Mutating a minibinder against a Methylobacterium cupin domain-containing protein

The target is a cupin domain-containing protein from Methylobacterium: MASHVHHGPGPDAIIGGMRITYLARSDETADGLGIYRVDMDPHAPGAGLHRHARLTETFAVEAGRLALRVDGADHDLGPGDFALIPPGVAHAFANRGDRPVRFTLSFAPALGREGFSRAWRGWPRKAASRIRPR

The starting design is a 64-residue minibinder: MRVEIDREDGSPWVSIKVYRDDGTPYVEIYAARDNREDLYSLWINLAMAGDERLAEEAIEELLR

Predicted complex (target, then binder):
């Protein structure tokens, strides 16, 4: 594993109203650590309720206010606020406000989450209208 | 990655267990399939797992 300095503009992936920049990728850290910058449009839904089996995840808010649900409790995180989510703890996040949100997401181990580089602008309703019967 | 979708008759709730190719558990995702925001956020969870095709296939199955 070599030293890593990230230069250059994002985003590396667009998922709905979120833009994700891979600051440290799984293949750059020998699967040890992943770090993403996440920019969320106003009112953008985020990842719904989920839990990870074996990774620890952190949210460090840089701008705006992030809605974060952890273990059934709702939190409103602003610039400088931080949350750490242990393995097995259910959580969800969203930008429910009128301003953009930026946060740094980190997680260990990294688990190869960078397989997605396409821009997606629609959400399931549009995708469902394009899904052919099988 | 592979997914395992659990749902019960008469309930809108689903859980989706995602496994890595080596069989290791990765993430478990929860959603009410009759709630548009839940379905969108489920799709985001699957897309963030790094597999666009998996996300599309899972949503297609849930909408049948």
């Amino acid at each position: 594993m070599a030293s890593h300095v990230h230069h250059g503009p994002g985003p590396d992936a667009i998922i709905g109203g979120m833009r994700i920049t891979y600051l440290a990728r799984s293949d750059e850290t020998a699967d040890g650590l992943g770090i993403y910058r996440v920019d969320m449009d106003p009112h953008a839904p985020g990842a719904g309720l989920h839990r990870h089996a074996r990774l620890t995840e952190t949210f460090a808010v840089e701008a705006g206010r992030l809605a974060l649900r952890v273990d059934g409790a709702d939190h409103d995180l602003g610039p400088g606020d931080f949350a750490l989510i242990p393995p097995g703890v259910a959580h969800a996040f969203a930008n429910r406000g009128d301003r953009p949100v930026r946060f740094t997401l980190s997680f260990a181990p990294a688990l190869g989450r960078e397989g997605f580089s396409r821009a997606w602008r629609g959400w399931p309703r549009k995708a469902a209208s394009r899904i052919r019967p099988r | 990655m592979r997914v395992e979708i659990d749902r019960e008759d008469g309930s809108p709730w689903v859980s989706i267990k995602v496994y890595r190719d080596d069989g290791t558990p990765y993430v478990e995702i929860y959603a009410a399939r009759d709630n548009r925001e839940d379905l969108y956020s489920l799709w985001i969870n699957l897309a963030m797992a790094g597999d666009e095709r998996l996300a599309e296939e899972a949503i297609e199955e849930l909408l049948r």

The site has two parts. The binder's third strand pairs with the target backbone, with binder Y26, E28 and Y30 hydrogen bonding to target A53, R51 and L49, respectively. Next to it, the binder's first helix lays Y40, W43, I44, A47 and M48 on a largely nonpolar target surface that includes I15, M18, P45, W120 and W123. All structures and binding effects here are computed predictions, not experimental findings. Each mutant is made from the current lead, which at first is the starting design.

With A47M + G50A, the binder likely ranks below the current lead. Both mutations are in the first helix. Methionine keeps alanine's contact with target I15 and reaches F116 and W120, while binder A50 only grazes the target. Meanwhile, binder Y26 loses its hydrogen bonds to target A53 and R113, finding the L111 backbone instead. The added bulk may shift the binder at the expense of strand pairing.

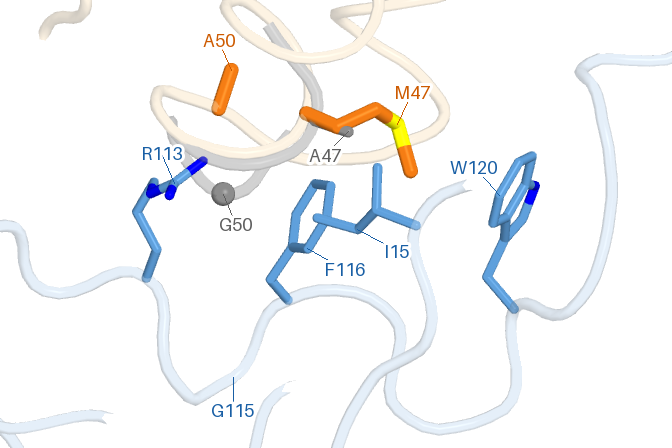
A47M + G50A near target I15, F116 and W120, with old side chains in gray, new ones in orange and target residues in blue. These views use one predicted model apiece and draw its polar contacts as dashes; the text counts only contacts that most of the models share.

Benchmarked against the current lead, V27H + E37M ranks lower for predicted binding. Binder V27, on the pairing strand, rests against target H50 and H52, while E37 in the first helix hardly reaches target R96. The mutant cannot be placed reliably on the target. A polar ring may fit poorly beside two histidines, but either mutation could be responsible.

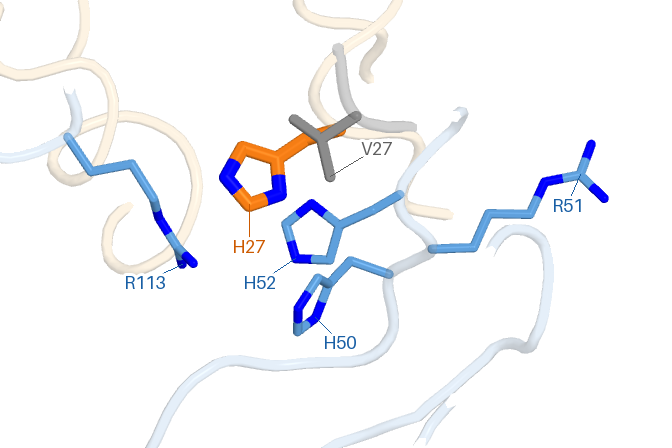
V27H laid onto the earlier design's pose, beside target H50, R51 and H52.

With V27A + I44A, predicted binding weakens. Alanine shortens both the strand side chain facing target H50 and H52 and the helix side chain covering target I15, P45, G46 and A47. No dependable complex emerges, plausibly because both parts of the interface give up nonpolar packing at once.

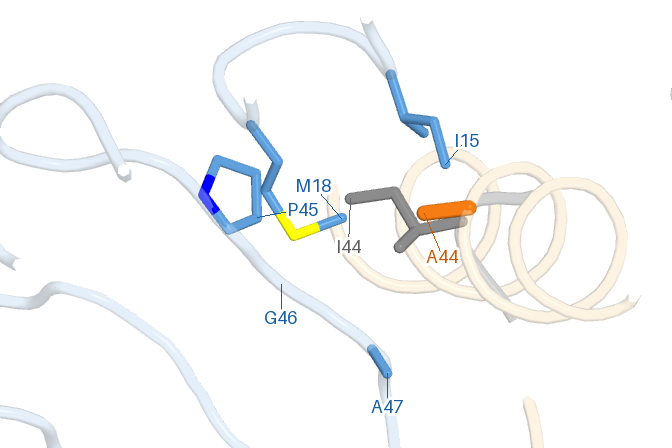
I44A beside target I15, P45, G46 and A47.

When the binder is modified through G50A alone, its predicted affinity falls. The glycine sits at the fringe of target R113, G115 and F116, and the mutant's placement is uncertain. Those faint contacts don't explain the loss, though the methyl group appears unhelpful in this particular background.

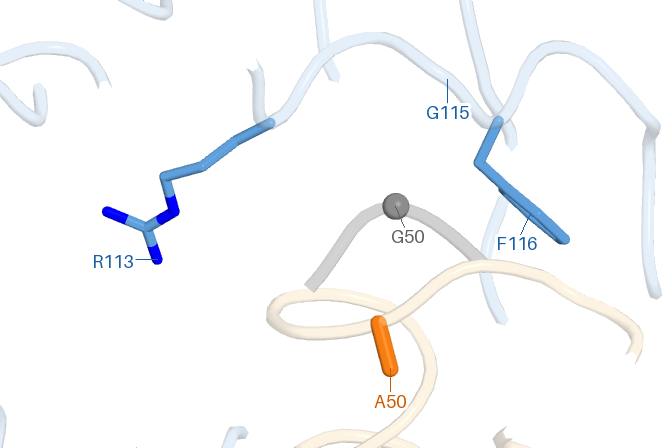
G50A laid onto the earlier design's pose, near target R113, G115 and F116.

What A49R does to modelled binding is weaken it. Binder A49, in the first helix, just brushes target R113. There is no trustworthy structure of the mutant complex, but a long, positive side chain beside another arginine could bring both crowding and repulsion.

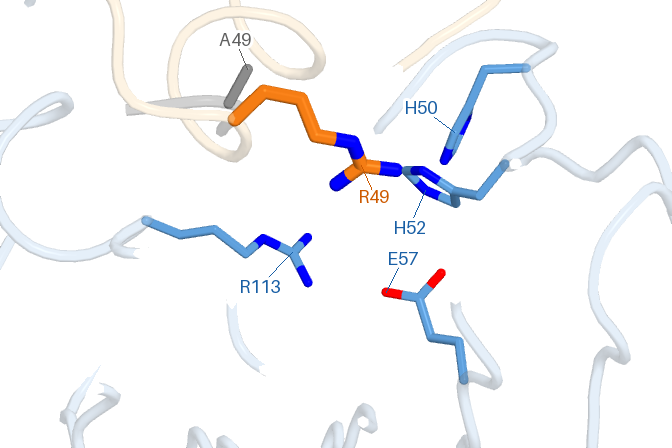
A49R with target H50, H52, E57 and R113.

The I44L mutation is predicted to compromise affinity for the target. Leucine matches isoleucine in size and greasiness, yet the fit against target I15, P45, G46 and A47 gives way to an uncertain binding mode. That suggests this patch is sensitive to where the side chain branches.

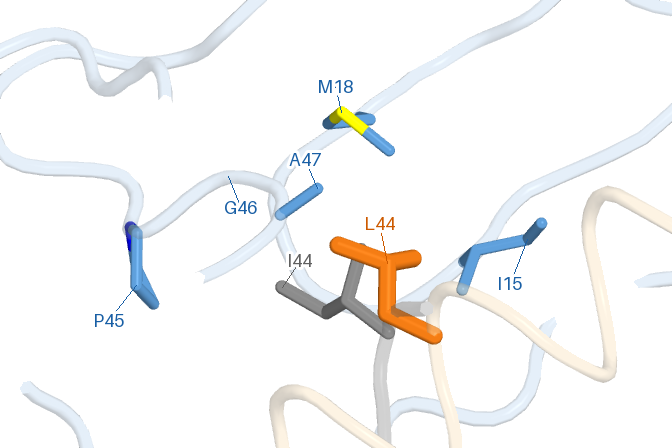
I44L next to target I15, M18, P45, G46 and A47.

With V27M, the binder likely ranks above the current lead. Methionine touches the same target residues as valine, H50 and H52, and binder M48 gains a contact with target I20. A flexible, sulfur-containing chain may settle against the histidine rings better than valine does. This mutant becomes the current lead.

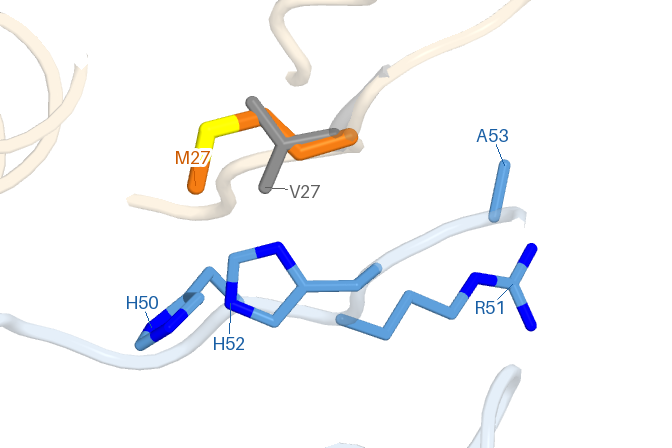
V27M alongside target H50, R51, H52 and A53.

Set against the current lead, R20E ranks about equally for predicted binding. In this binder loop, arginine leans on target L111, whereas glutamate forms salt bridges with target R54 and R113. Exposed salt bridges often barely repay the cost of shedding water, which may be the case here. The mutation is not kept.

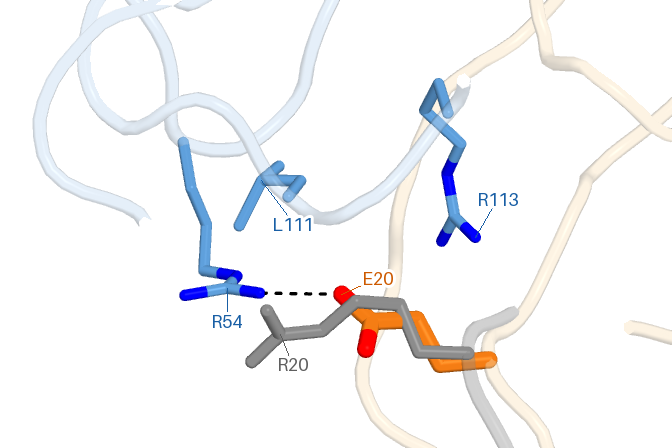
R20E with target R54, L111 and R113.

With I44H, predicted binding weakens sharply. Isoleucine's packing on target I15, P45, G46 and A47 has no reliable counterpart in the mutant. Histidine is flat and polar, so it probably suits neither the shape nor the chemistry of this patch.

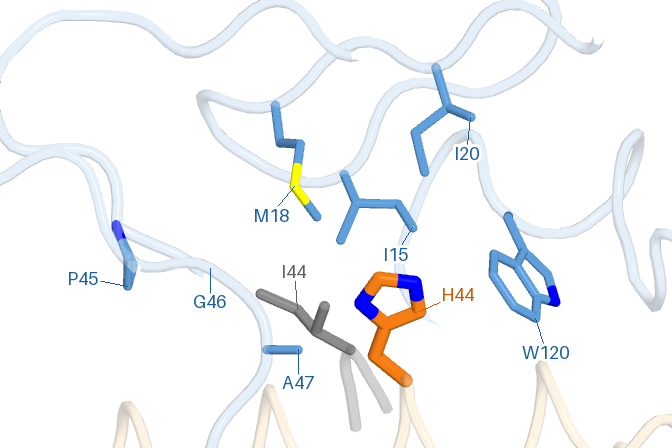
I44H among target I15, M18, P45, G46 and A47.

Modified through Y40L + G50Y, the binder suffers a large fall in predicted affinity. At binder position 40, leucine keeps target W123 but trades P45 and P124 for I131, R132 and P133. In the current lead, binder G50 makes a backbone hydrogen bond with target F116, while tyrosine finds no stable partner. Binder A47 also loses target I15. A big ring at position 50 may displace the helix, although the two mutations can't be separated.

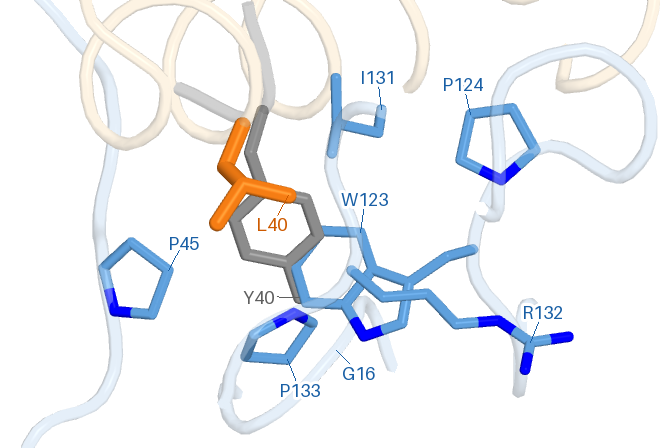
Y40L with target P45, W123, P124, I131 and P133.

What A47V + G50A does to predicted binding is strengthen it. Binder A47 touches target I15 and F116, and valine here rests on F116. At binder position 50, the backbone hydrogen bond moves from target F116 to R113, which also bonds to the backbone of binder A49. Binder Y40 and W43 gain packing, while M48 loses target M18 and I20.

G50A is unfavorable in the starting design, both alone and with A47M, so context seems to matter. Compact valine, perhaps helped by binder M27, may seat the helix in a way that accommodates alanine. Both mutations join the current lead.

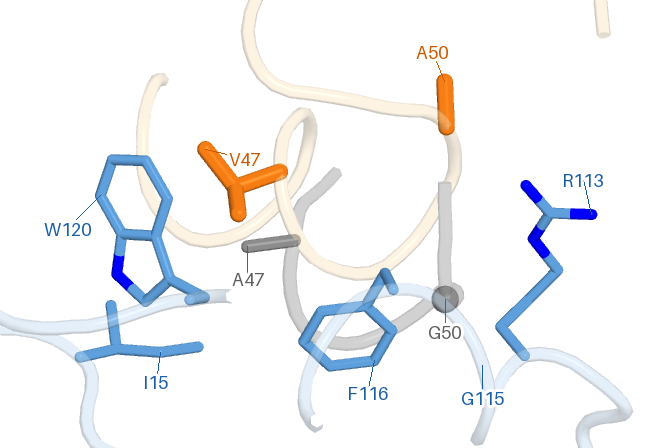
A47V + G50A near target I15, R113 and F116.

The I29A + N45V pair boosts predicted affinity for the target. On the strand, alanine gives up most of isoleucine's contact with target H50. On the helix, valine keeps asparagine's packing on target A47 and H50 but drops its hydrogen bonds to target G48 and H50. Binder M48 regains target M18, and binder I59 meets target W123. Since both mutated positions face H50, they may repack around it together, with valine cheaper to bury than an amide. Neither can be credited alone, and both are carried forward.

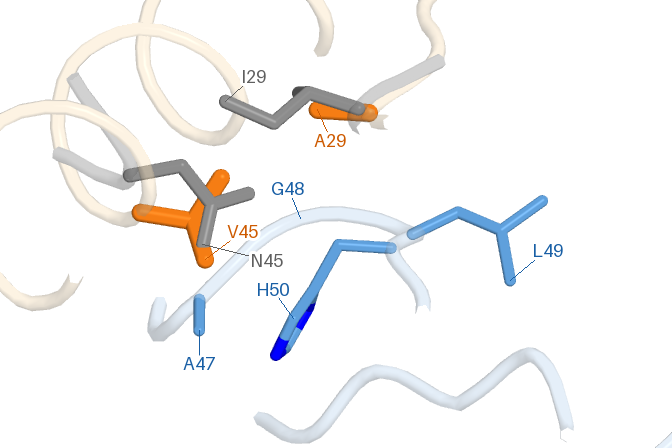
I29A + N45V around target A47, G48, L49 and H50.

With V47I + M48K, the binder likely ranks far below the current lead. In that lead, binder V47 touches target I15 and F116, and binder M48 lies on target M18 and I20. The mutant has no convincing bound arrangement. Burying lysine's charge in this greasy patch is a plausible cause, though the larger isoleucine could contribute.

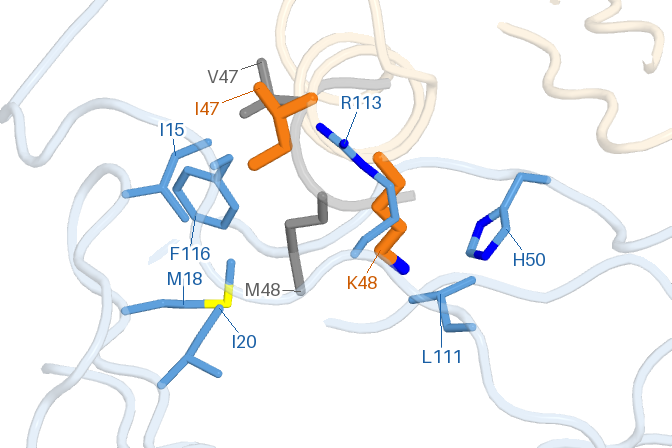
V47I + M48K laid onto the earlier design's pose, near target I15, M18, I20 and F116.

Benchmarked against this newer lead, R20E again ranks about equally for predicted binding. Binder R20 now lies against the like-charged target R54. Glutamate removes that repulsion but makes no lasting contact of its own, so the effects may cancel. Arginine stays.

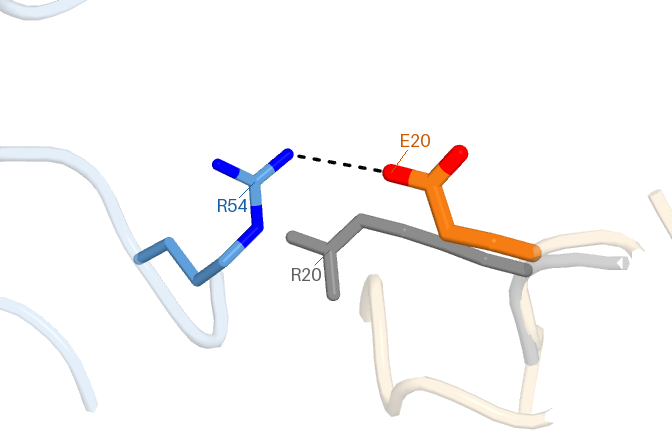
R20E beside target R54.

With Y30F, predicted binding holds steady. This strand residue keeps its backbone hydrogen bond to target L49 and its packing on L49 and H50, while its hydrogen bond to target R51 is replaced by packing. The hydroxyl looks dispensable, but the current lead is unchanged.

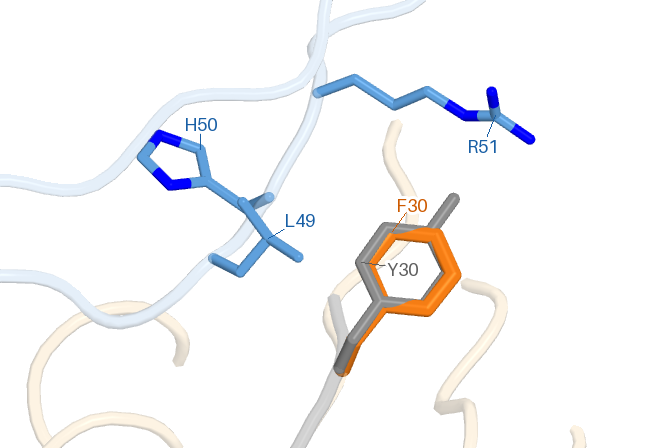
Y30F against target L49, H50 and R51.

When the binder is modified through Y30F + E52R, its predicted affinity stays about level. Phenylalanine behaves as before. In the binder's second helix, E52 only skims target R113, F116, R118 and W120, whereas arginine lies against W120. Even a charge reversal seems to matter little at this peripheral spot, and neither mutation is kept.

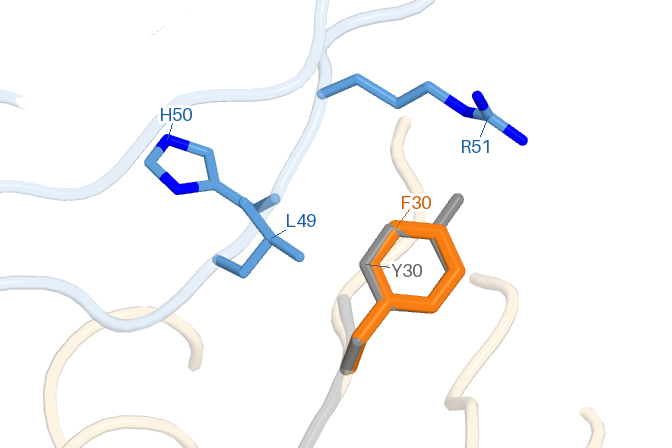
Y30F in the double mutant, with target L49, H50 and R51.

The best design overall carries V27M + I29A + N45V + A47V + G50A and ranks far above the start for predicted binding: MRVEIDREDGSPWVSIKVYRDDGTPYMEAYAARDNREDLYSLWIVLVMAADERLAEEAIEELLR

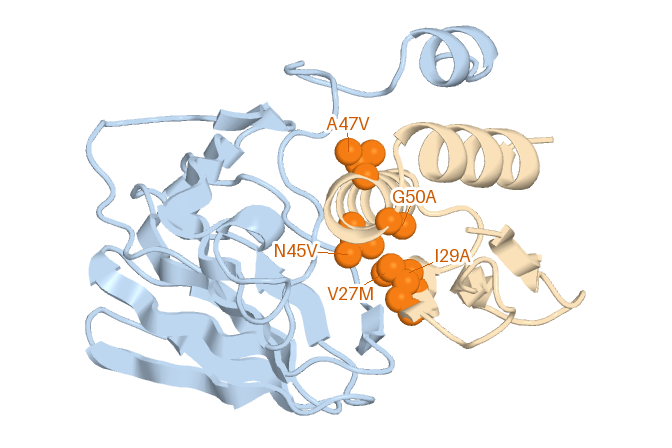
The whole final complex, with the target in pale blue, the binder in pale orange and side chains that differ from the start as orange spheres.

For this target, the predictions favor a paired strand beside a closely fitted nonpolar helix. On the strand, keep the backbone hydrogen bonds from binder positions 26, 28 and 30 to target A53, R51 and L49. Methionine is preferred at 27, and either tyrosine or phenylalanine serves at 30. Around target H50, binder A29 and V45 are favored as a pair.

On the helix, the favored design has aromatic Y40 and W43 against target P45, W120 and W123, isoleucine at 44 against target I15 and P45, and methionine at 48 against target M18 and I20. Binder V47 and A50 are best taken together, near target F116 and R113. Charge reversals at binder positions 20 and 52 offer little.

The predictions argue against replacing binder I44, even with leucine, and against arginine at 49. Combinations that put histidine or alanine at 27, methionine at 47, lysine at 48 or tyrosine at 50 are also disfavored, though their partner mutations may share the blame.